Scientist: What are the target and the starting design, and how do they fit together?

The target, a rhodanese domain-containing protein from a Marinimicrobia bacterium: MGNAQTMQKISFEDMQIAIKNKESYIIINTLPEGEQFCLIFNSIHCSREEALINNHIRGTKQVKIIVYGRNSNDEKIYKKYQQLMQLGFLNVYVYMGGLFEWLLLQDIYGFDEFPTTQKQLDFLKYKPPQRLNVSLLEY

The starting minibinder, 65 residues long: QLFYDIEQLYQAFYDLMANFSDEEIERRYEAEVEEMAAGMSPPDRRLFRKMGRRLFEAMMRYRRQ

This is the structural model for those sequences.
């Protein structure tokens, strides 16, 4: 797993397929424990992650795991990906767009196409962090 | 790749907000959307424009409140 390794990134279309095939995928998130009220449909609550992953550590580690977070700047996505790779899982994917992209697409195409466990109409809640250029201009 | 481009639009909005009036922000934002979309396939370009418009509208509502 040297420096040539990159995270296996998937699209929102791949995510739509995965949520329809819940028996084939484990979908986990990197959101804080206090922010689990709105999750991509069929992804697991963070409280269930450890037990579920531990059930597969002793097997072939062939289960397909998808990791997502708030947005593509969520540093916990990379940390979680690395942890799963270090445990020997063979099929680990990252949905980089996260809830920010998913909820923006839900706003355009509707809840049925981009389902979540709860409705959260304010997709800006999951926006990426502000970069320093605005702060410099306001100096 | 879509997530990267949408997040760049988010940042572009803040750059424009610091330097321009609301009317000029919209014009320049739409120009940025078209510039970024020029390298995309037709279906990606159409989706990107839709997402760019919804993002802009949400950010303007937030700013004006």
């Amino acid at each position: 797993m040297g420096n040539a390794q990159t995270m296996q990134k998937i699209s929102f279309e791949d995510m739509q397929i995965a949520i329809k095939n819940k028996e084939s995928y484990i979908i986990i998130n990197t959101l804080p424990e206090g922010e689990q009220f709105c999750l991509i449909f069929n992804s697991i609550h963070c409280s269930r992650e450890e037990a579920l992953i531990n059930n597969h550590i002793r097997g072939t580690k062939q289960v397909k795991i998808i990791v997502y977070g708030r947005n593509s700047n969520d540093e916990k996505i990379y940390k979680k990906y690395q942890q799963l790779m270090q445990l020997g899982f063979l099929n680990v994917y990252v949905y980089m767009g996260g809830l920010f992209e998913w909820l923006l697409l839900q706003d355009i195409y509707g809840f049925d196409e981009f389902p979540t466990t709860q409705k959260q109409l304010d997709f800006l809640k999951y926006k990426p962090p502000q970069r320093l250029n605005v702060s410099l201009l306001e100096y | 790749q879509l997530f990267y481009d949408i997040e760049q639009l988010y940042q572009a909005f803040y750059d424009l907000m610091a330097n321009f009036s609301d009317e000029e922000i919209e014009r320049r934002y739409e120009a940025e959307v078209e510039e970024m979309a020029a390298g995309m396939s037709p279906p990606d370009r159409r989706l990107f424009r839709k997402m760019g418009r919804r993002l802009f509208e949400a950010m303007m509502r937030y700013r004006r409140q």

Colleague: The structures and outcomes here are a model's predictions, plausible but untested by experiment. On binder helix 1, F3 rests on target S72, M96 and G97, E7 hydrogen-bonds to target S72 and N73, and Y10 lies against target K127 and P128. On helix 3, L47, M51 and L55 cover a hydrophobic patch including target F100, L104, L105 and I108.

Scientist: What does the binder mutation R54L do?

Colleague: Predicted affinity decreases sharply. Arginine, on helix 3, forms a salt bridge with target D107 and leans on I108, while the leucine variant has no reliable placement. A short, branched hydrocarbon may suit this spot poorly. The start remains the reference, our best design so far.

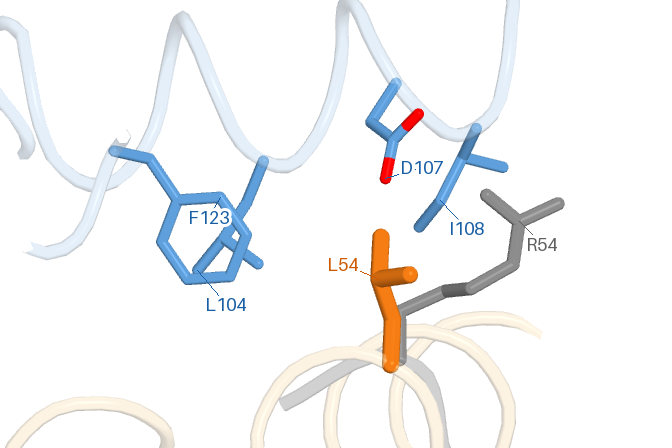
R54L beside target L104, D107, I108 and F123, with the old side chain gray, the new one orange and target residues blue. These views use one predicted model apiece and draw its polar contacts as dashes; the text counts only contacts that most of the models share.

Scientist: And A58G, a turn along?

Colleague: It decreases predicted affinity. Alanine sits against target F123 and L124, whereas glycine only grazes L124. Losing the methyl group probably costs packing and helix stability, despite a new hydrogen bond from binder Y14 to target Q130.

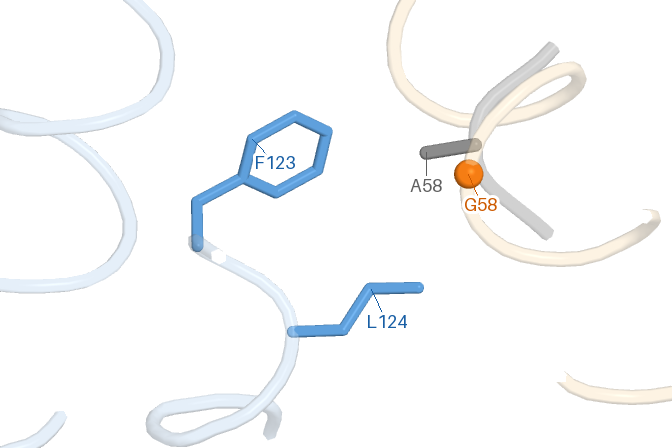
A58G beside target F123 and L124.

Scientist: What about M51R?

Colleague: There is a large decrease in predicted affinity. Methionine nestles among target L104, L105 and I108, and with arginine the binder finds no convincing pose. Burying a charge there is probably costly.

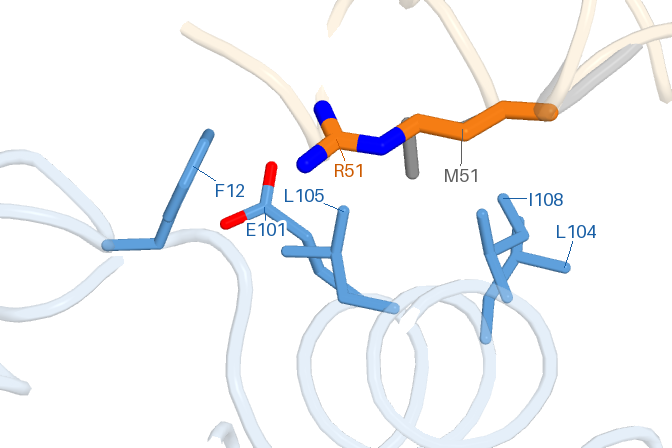
M51R overlaid on the earlier pose, with target F12, L104, L105 and I108.

Scientist: How does R54Q fare?

Colleague: Predicted affinity is about the same, so the reference stands. Glutamine gives up the salt bridge but hydrogen-bonds to target D107 and touches L104 and I108, while binder L47 loses target L105. The positive charge seems dispensable.

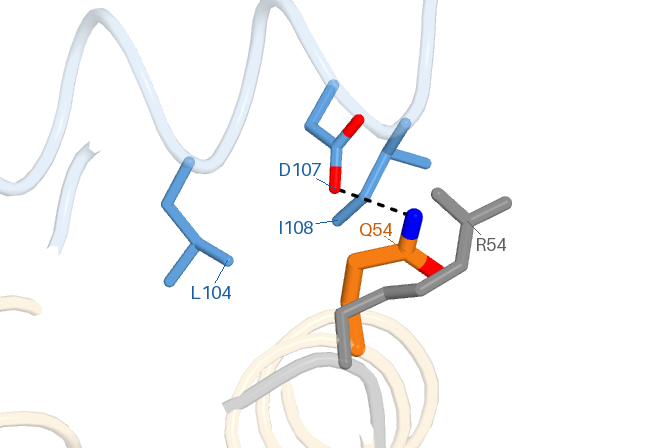
R54Q with target L104, D107 and I108.

Scientist: What of E7L together with M59K?

Colleague: Predicted affinity decreases greatly, and the pose becomes uncertain. Leucine cannot supply glutamate's hydrogen bonds to target S72 and N73, and lysine puts a charge where methionine meets target L124. Either could be responsible.

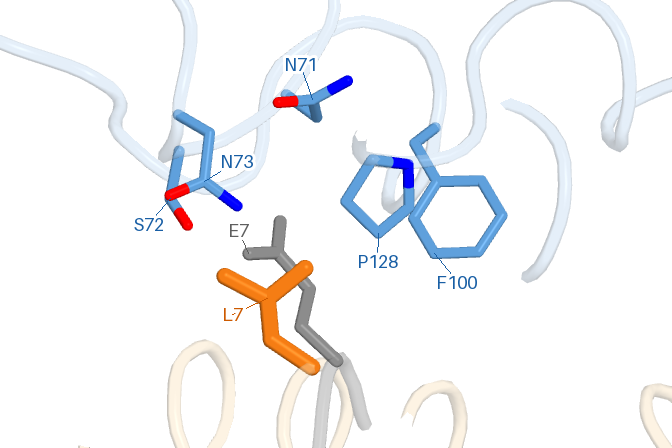
E7L overlaid on the earlier pose, with target S72, N73, F100 and P128.

Scientist: And Y62E, near the end of helix 3?

Colleague: Predicted affinity increases, making this the reference. Tyrosine only brushes target L124, but glutamate rests against it and forms a salt bridge with target K127. That charge pairing probably helps, and binder Y14 also gains a hydrogen bond to target Q130.

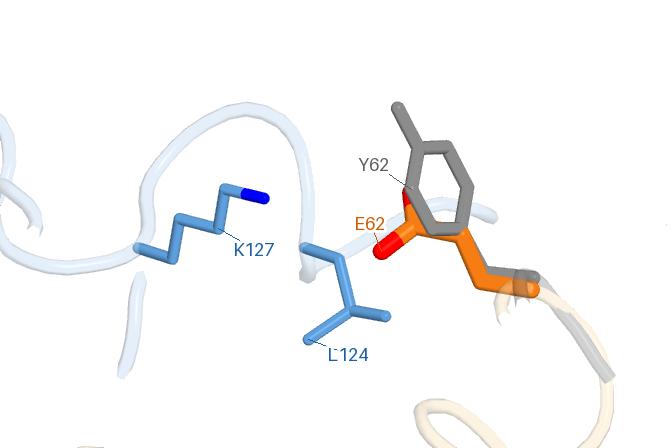
Y62E with target L124 and K127.

Scientist: What happens with Y14F on helix 1?

Colleague: Predicted affinity hardly moves, and the reference keeps tyrosine. Phenylalanine still lies against target Q130 without the hydrogen bond, which suggests that bond contributes little.

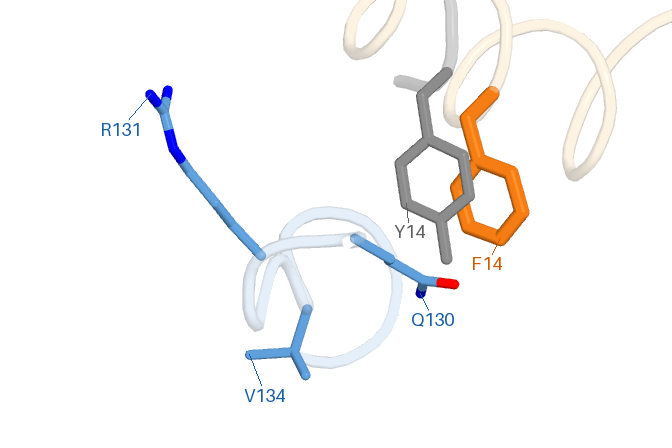
Y14F near target Q130, R131 and V134.

Scientist: And next door, D15E?

Colleague: It leaves predicted affinity essentially unchanged and is not kept. In the reference, aspartate just grazes target V134, and glutamate makes no lasting contact. This position looks peripheral.

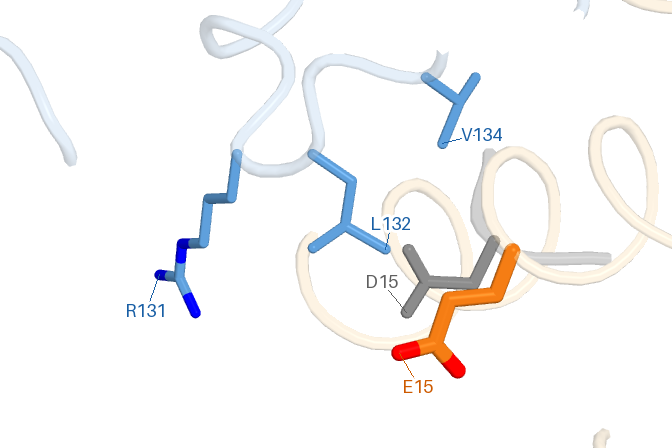
D15E near target R131, L132 and V134.

Scientist: What does the trial pairing F3Y with Y14M show?

Colleague: An increase in predicted affinity, so both enter the reference. Tyrosine keeps phenylalanine's contacts with target S72, M96 and G97 and its backbone hydrogen bond to E101. Methionine loses the old contacts with target Q130. These changes don't explain the gain, and neither mutation can be credited alone.

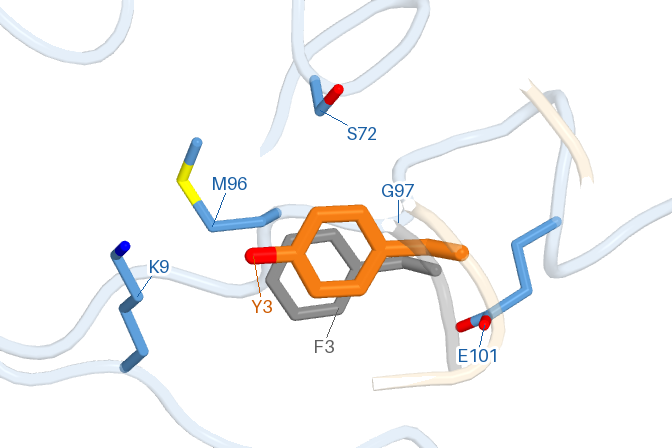
F3Y with target S72, M96, G97 and E101.

Scientist: And Y3V with Y10W?

Colleague: Together they decrease predicted affinity steeply. Valine touches target G97 and E101 but loses S72 and M96, while tryptophan adds target P129 and Q130 to tyrosine's contacts. Binder E7 loses its bond to target N73, and binder E62 its salt bridge. The pair may shift how the binder sits, but their effects cannot be separated.

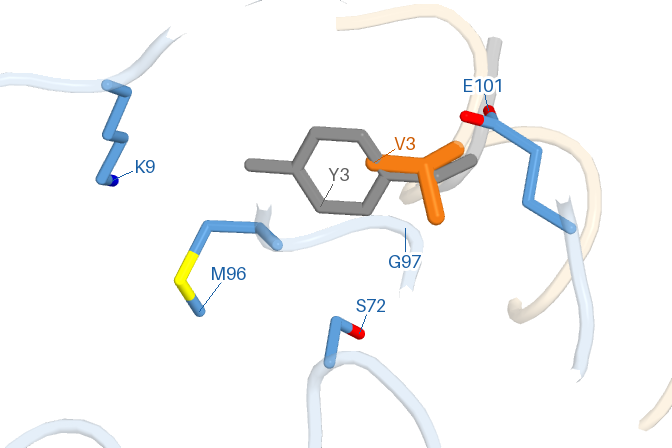
Y3V with target S72, M96, G97 and E101.

Scientist: What does E7F do alone?

Colleague: Predicted affinity decreases sharply, with no dependable pose. Glutamate fits between target S72, F100 and P128 while bonding to S72 and N73. Phenylalanine is bulkier and cannot make those bonds, so this site probably needs a polar partner, consistent with the trial containing E7L.

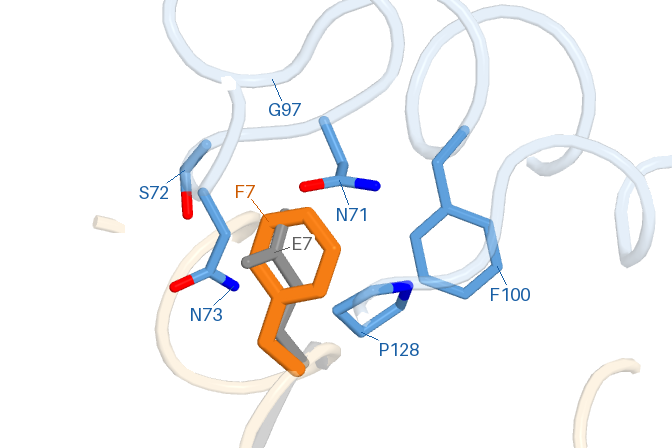
E7F overlaid on the earlier pose, with target S72, N73, F100 and P128.

Scientist: How about R54W?

Colleague: Predicted affinity holds roughly level, and arginine stays. Tryptophan lies against target D107 and I108 without the polar bonds, and small contacts elsewhere come and go. Its broad ring may compensate through packing, as glutamine may through hydrogen bonding, though the contacts don't settle why leucine does so badly.

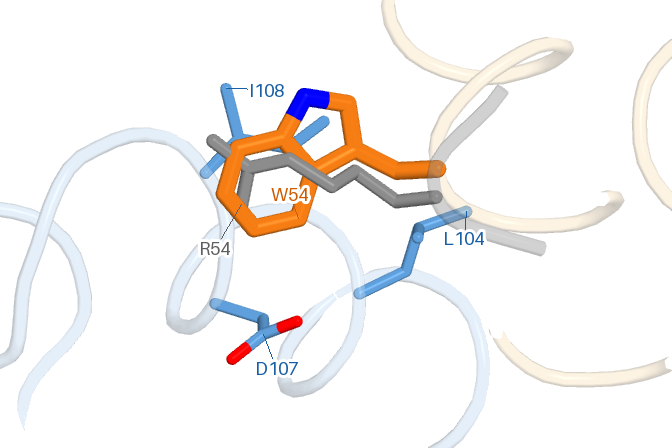
R54W with target L104, D107 and I108.

Scientist: And Y10N?

Colleague: This brings a large decrease in predicted affinity. Tyrosine's ring lies across target K127 and P128, whereas the asparagine variant cannot be placed reliably. A small amide probably cannot cover the lysine chain and proline ring.

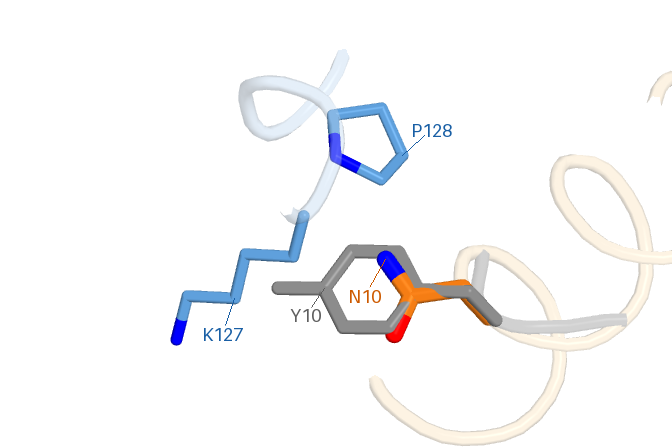
Y10N overlaid on the earlier pose, with target K127 and P128.

Scientist: What about N19F with L55E?

Colleague: Predicted affinity decreases greatly, and no clear pose emerges. In the reference, binder N19 has no steady partner, while L55 touches target F100. A charge against that ring is the likelier cause, though this trial doesn't isolate it.

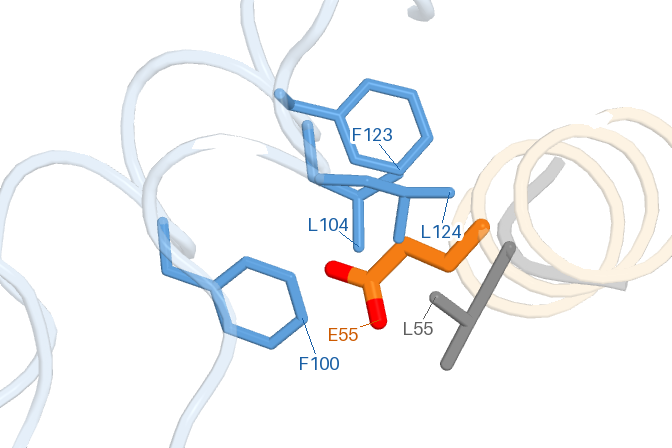
L55E overlaid on the earlier pose, with target F100, L104, F123 and L124.

Scientist: What does M51R do in the current reference?

Colleague: Again predicted affinity decreases sharply. Methionine's fit against target L104, L105 and I108 gives way to an uncertain pose, so the patch apparently still resists a charge.

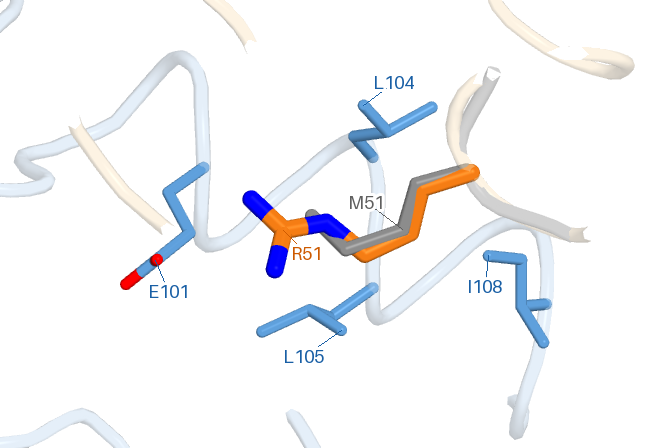
M51R overlaid on the earlier pose, with target E101, L104, L105 and I108.

Scientist: And M36A, on helix 2?

Colleague: It increases predicted affinity and joins the reference. Neither side chain holds a target contact. Elsewhere, binder L2 gains target F12 and binder I6 loses target F100. The helices may settle differently, but the contacts offer no clear explanation.

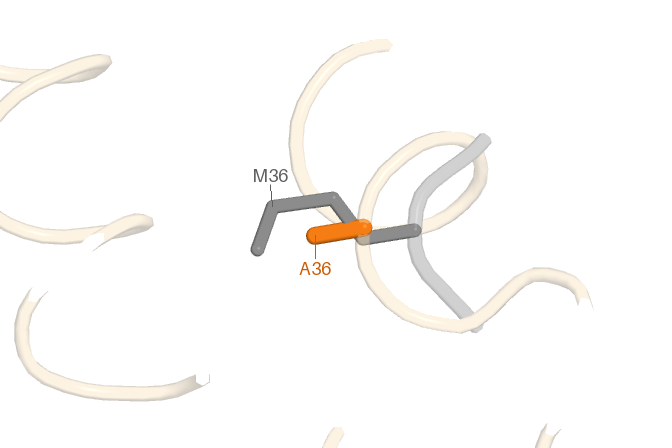
M36A, with no target residue close enough to be drawn.

Scientist: Which design is best overall?

Colleague: The one carrying F3Y, Y14M, M36A and Y62E. Its predicted affinity is far above the start's, and its interface is confidently modelled.

Its sequence: QLYYDIEQLYQAFMDLMANFSDEEIERRYEAEVEEAAAGMSPPDRRLFRKMGRRLFEAMMRERRQ

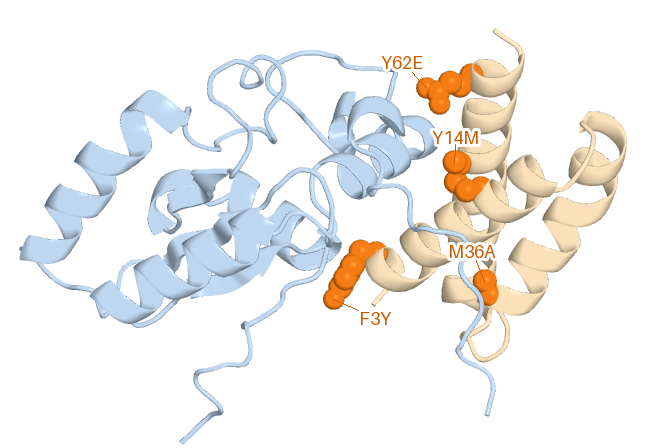
The final complex, with the target pale blue, the binder pale orange and side chains that differ from the start as orange spheres.

Scientist: So what does this target want from a binder?

Colleague: On helix 1, the predictions favor an aromatic ring at position 3 against target M96 and G97, another at 10 over target K127 and P128, and glutamate at 7 bonding to target S72 and N73.

On helix 3, they favor hydrophobic side chains at 47, 51 and 55 over the target's nonpolar patch, alanine at 58 against target F123 and L124, and glutamate at 62 pairing with target K127. Position 54, beside target D107, accepts arginine, glutamine or tryptophan. Positions 14 and 15 tolerate conservative changes, and alanine is preferred to methionine at 36, away from the interface.

They disfavor arginine at 51, phenylalanine at 7, asparagine at 10, leucine at 54 and glycine at 58. Less certainly, since the evidence comes from paired mutations, they argue against a charge at 55 or a small side chain at 3.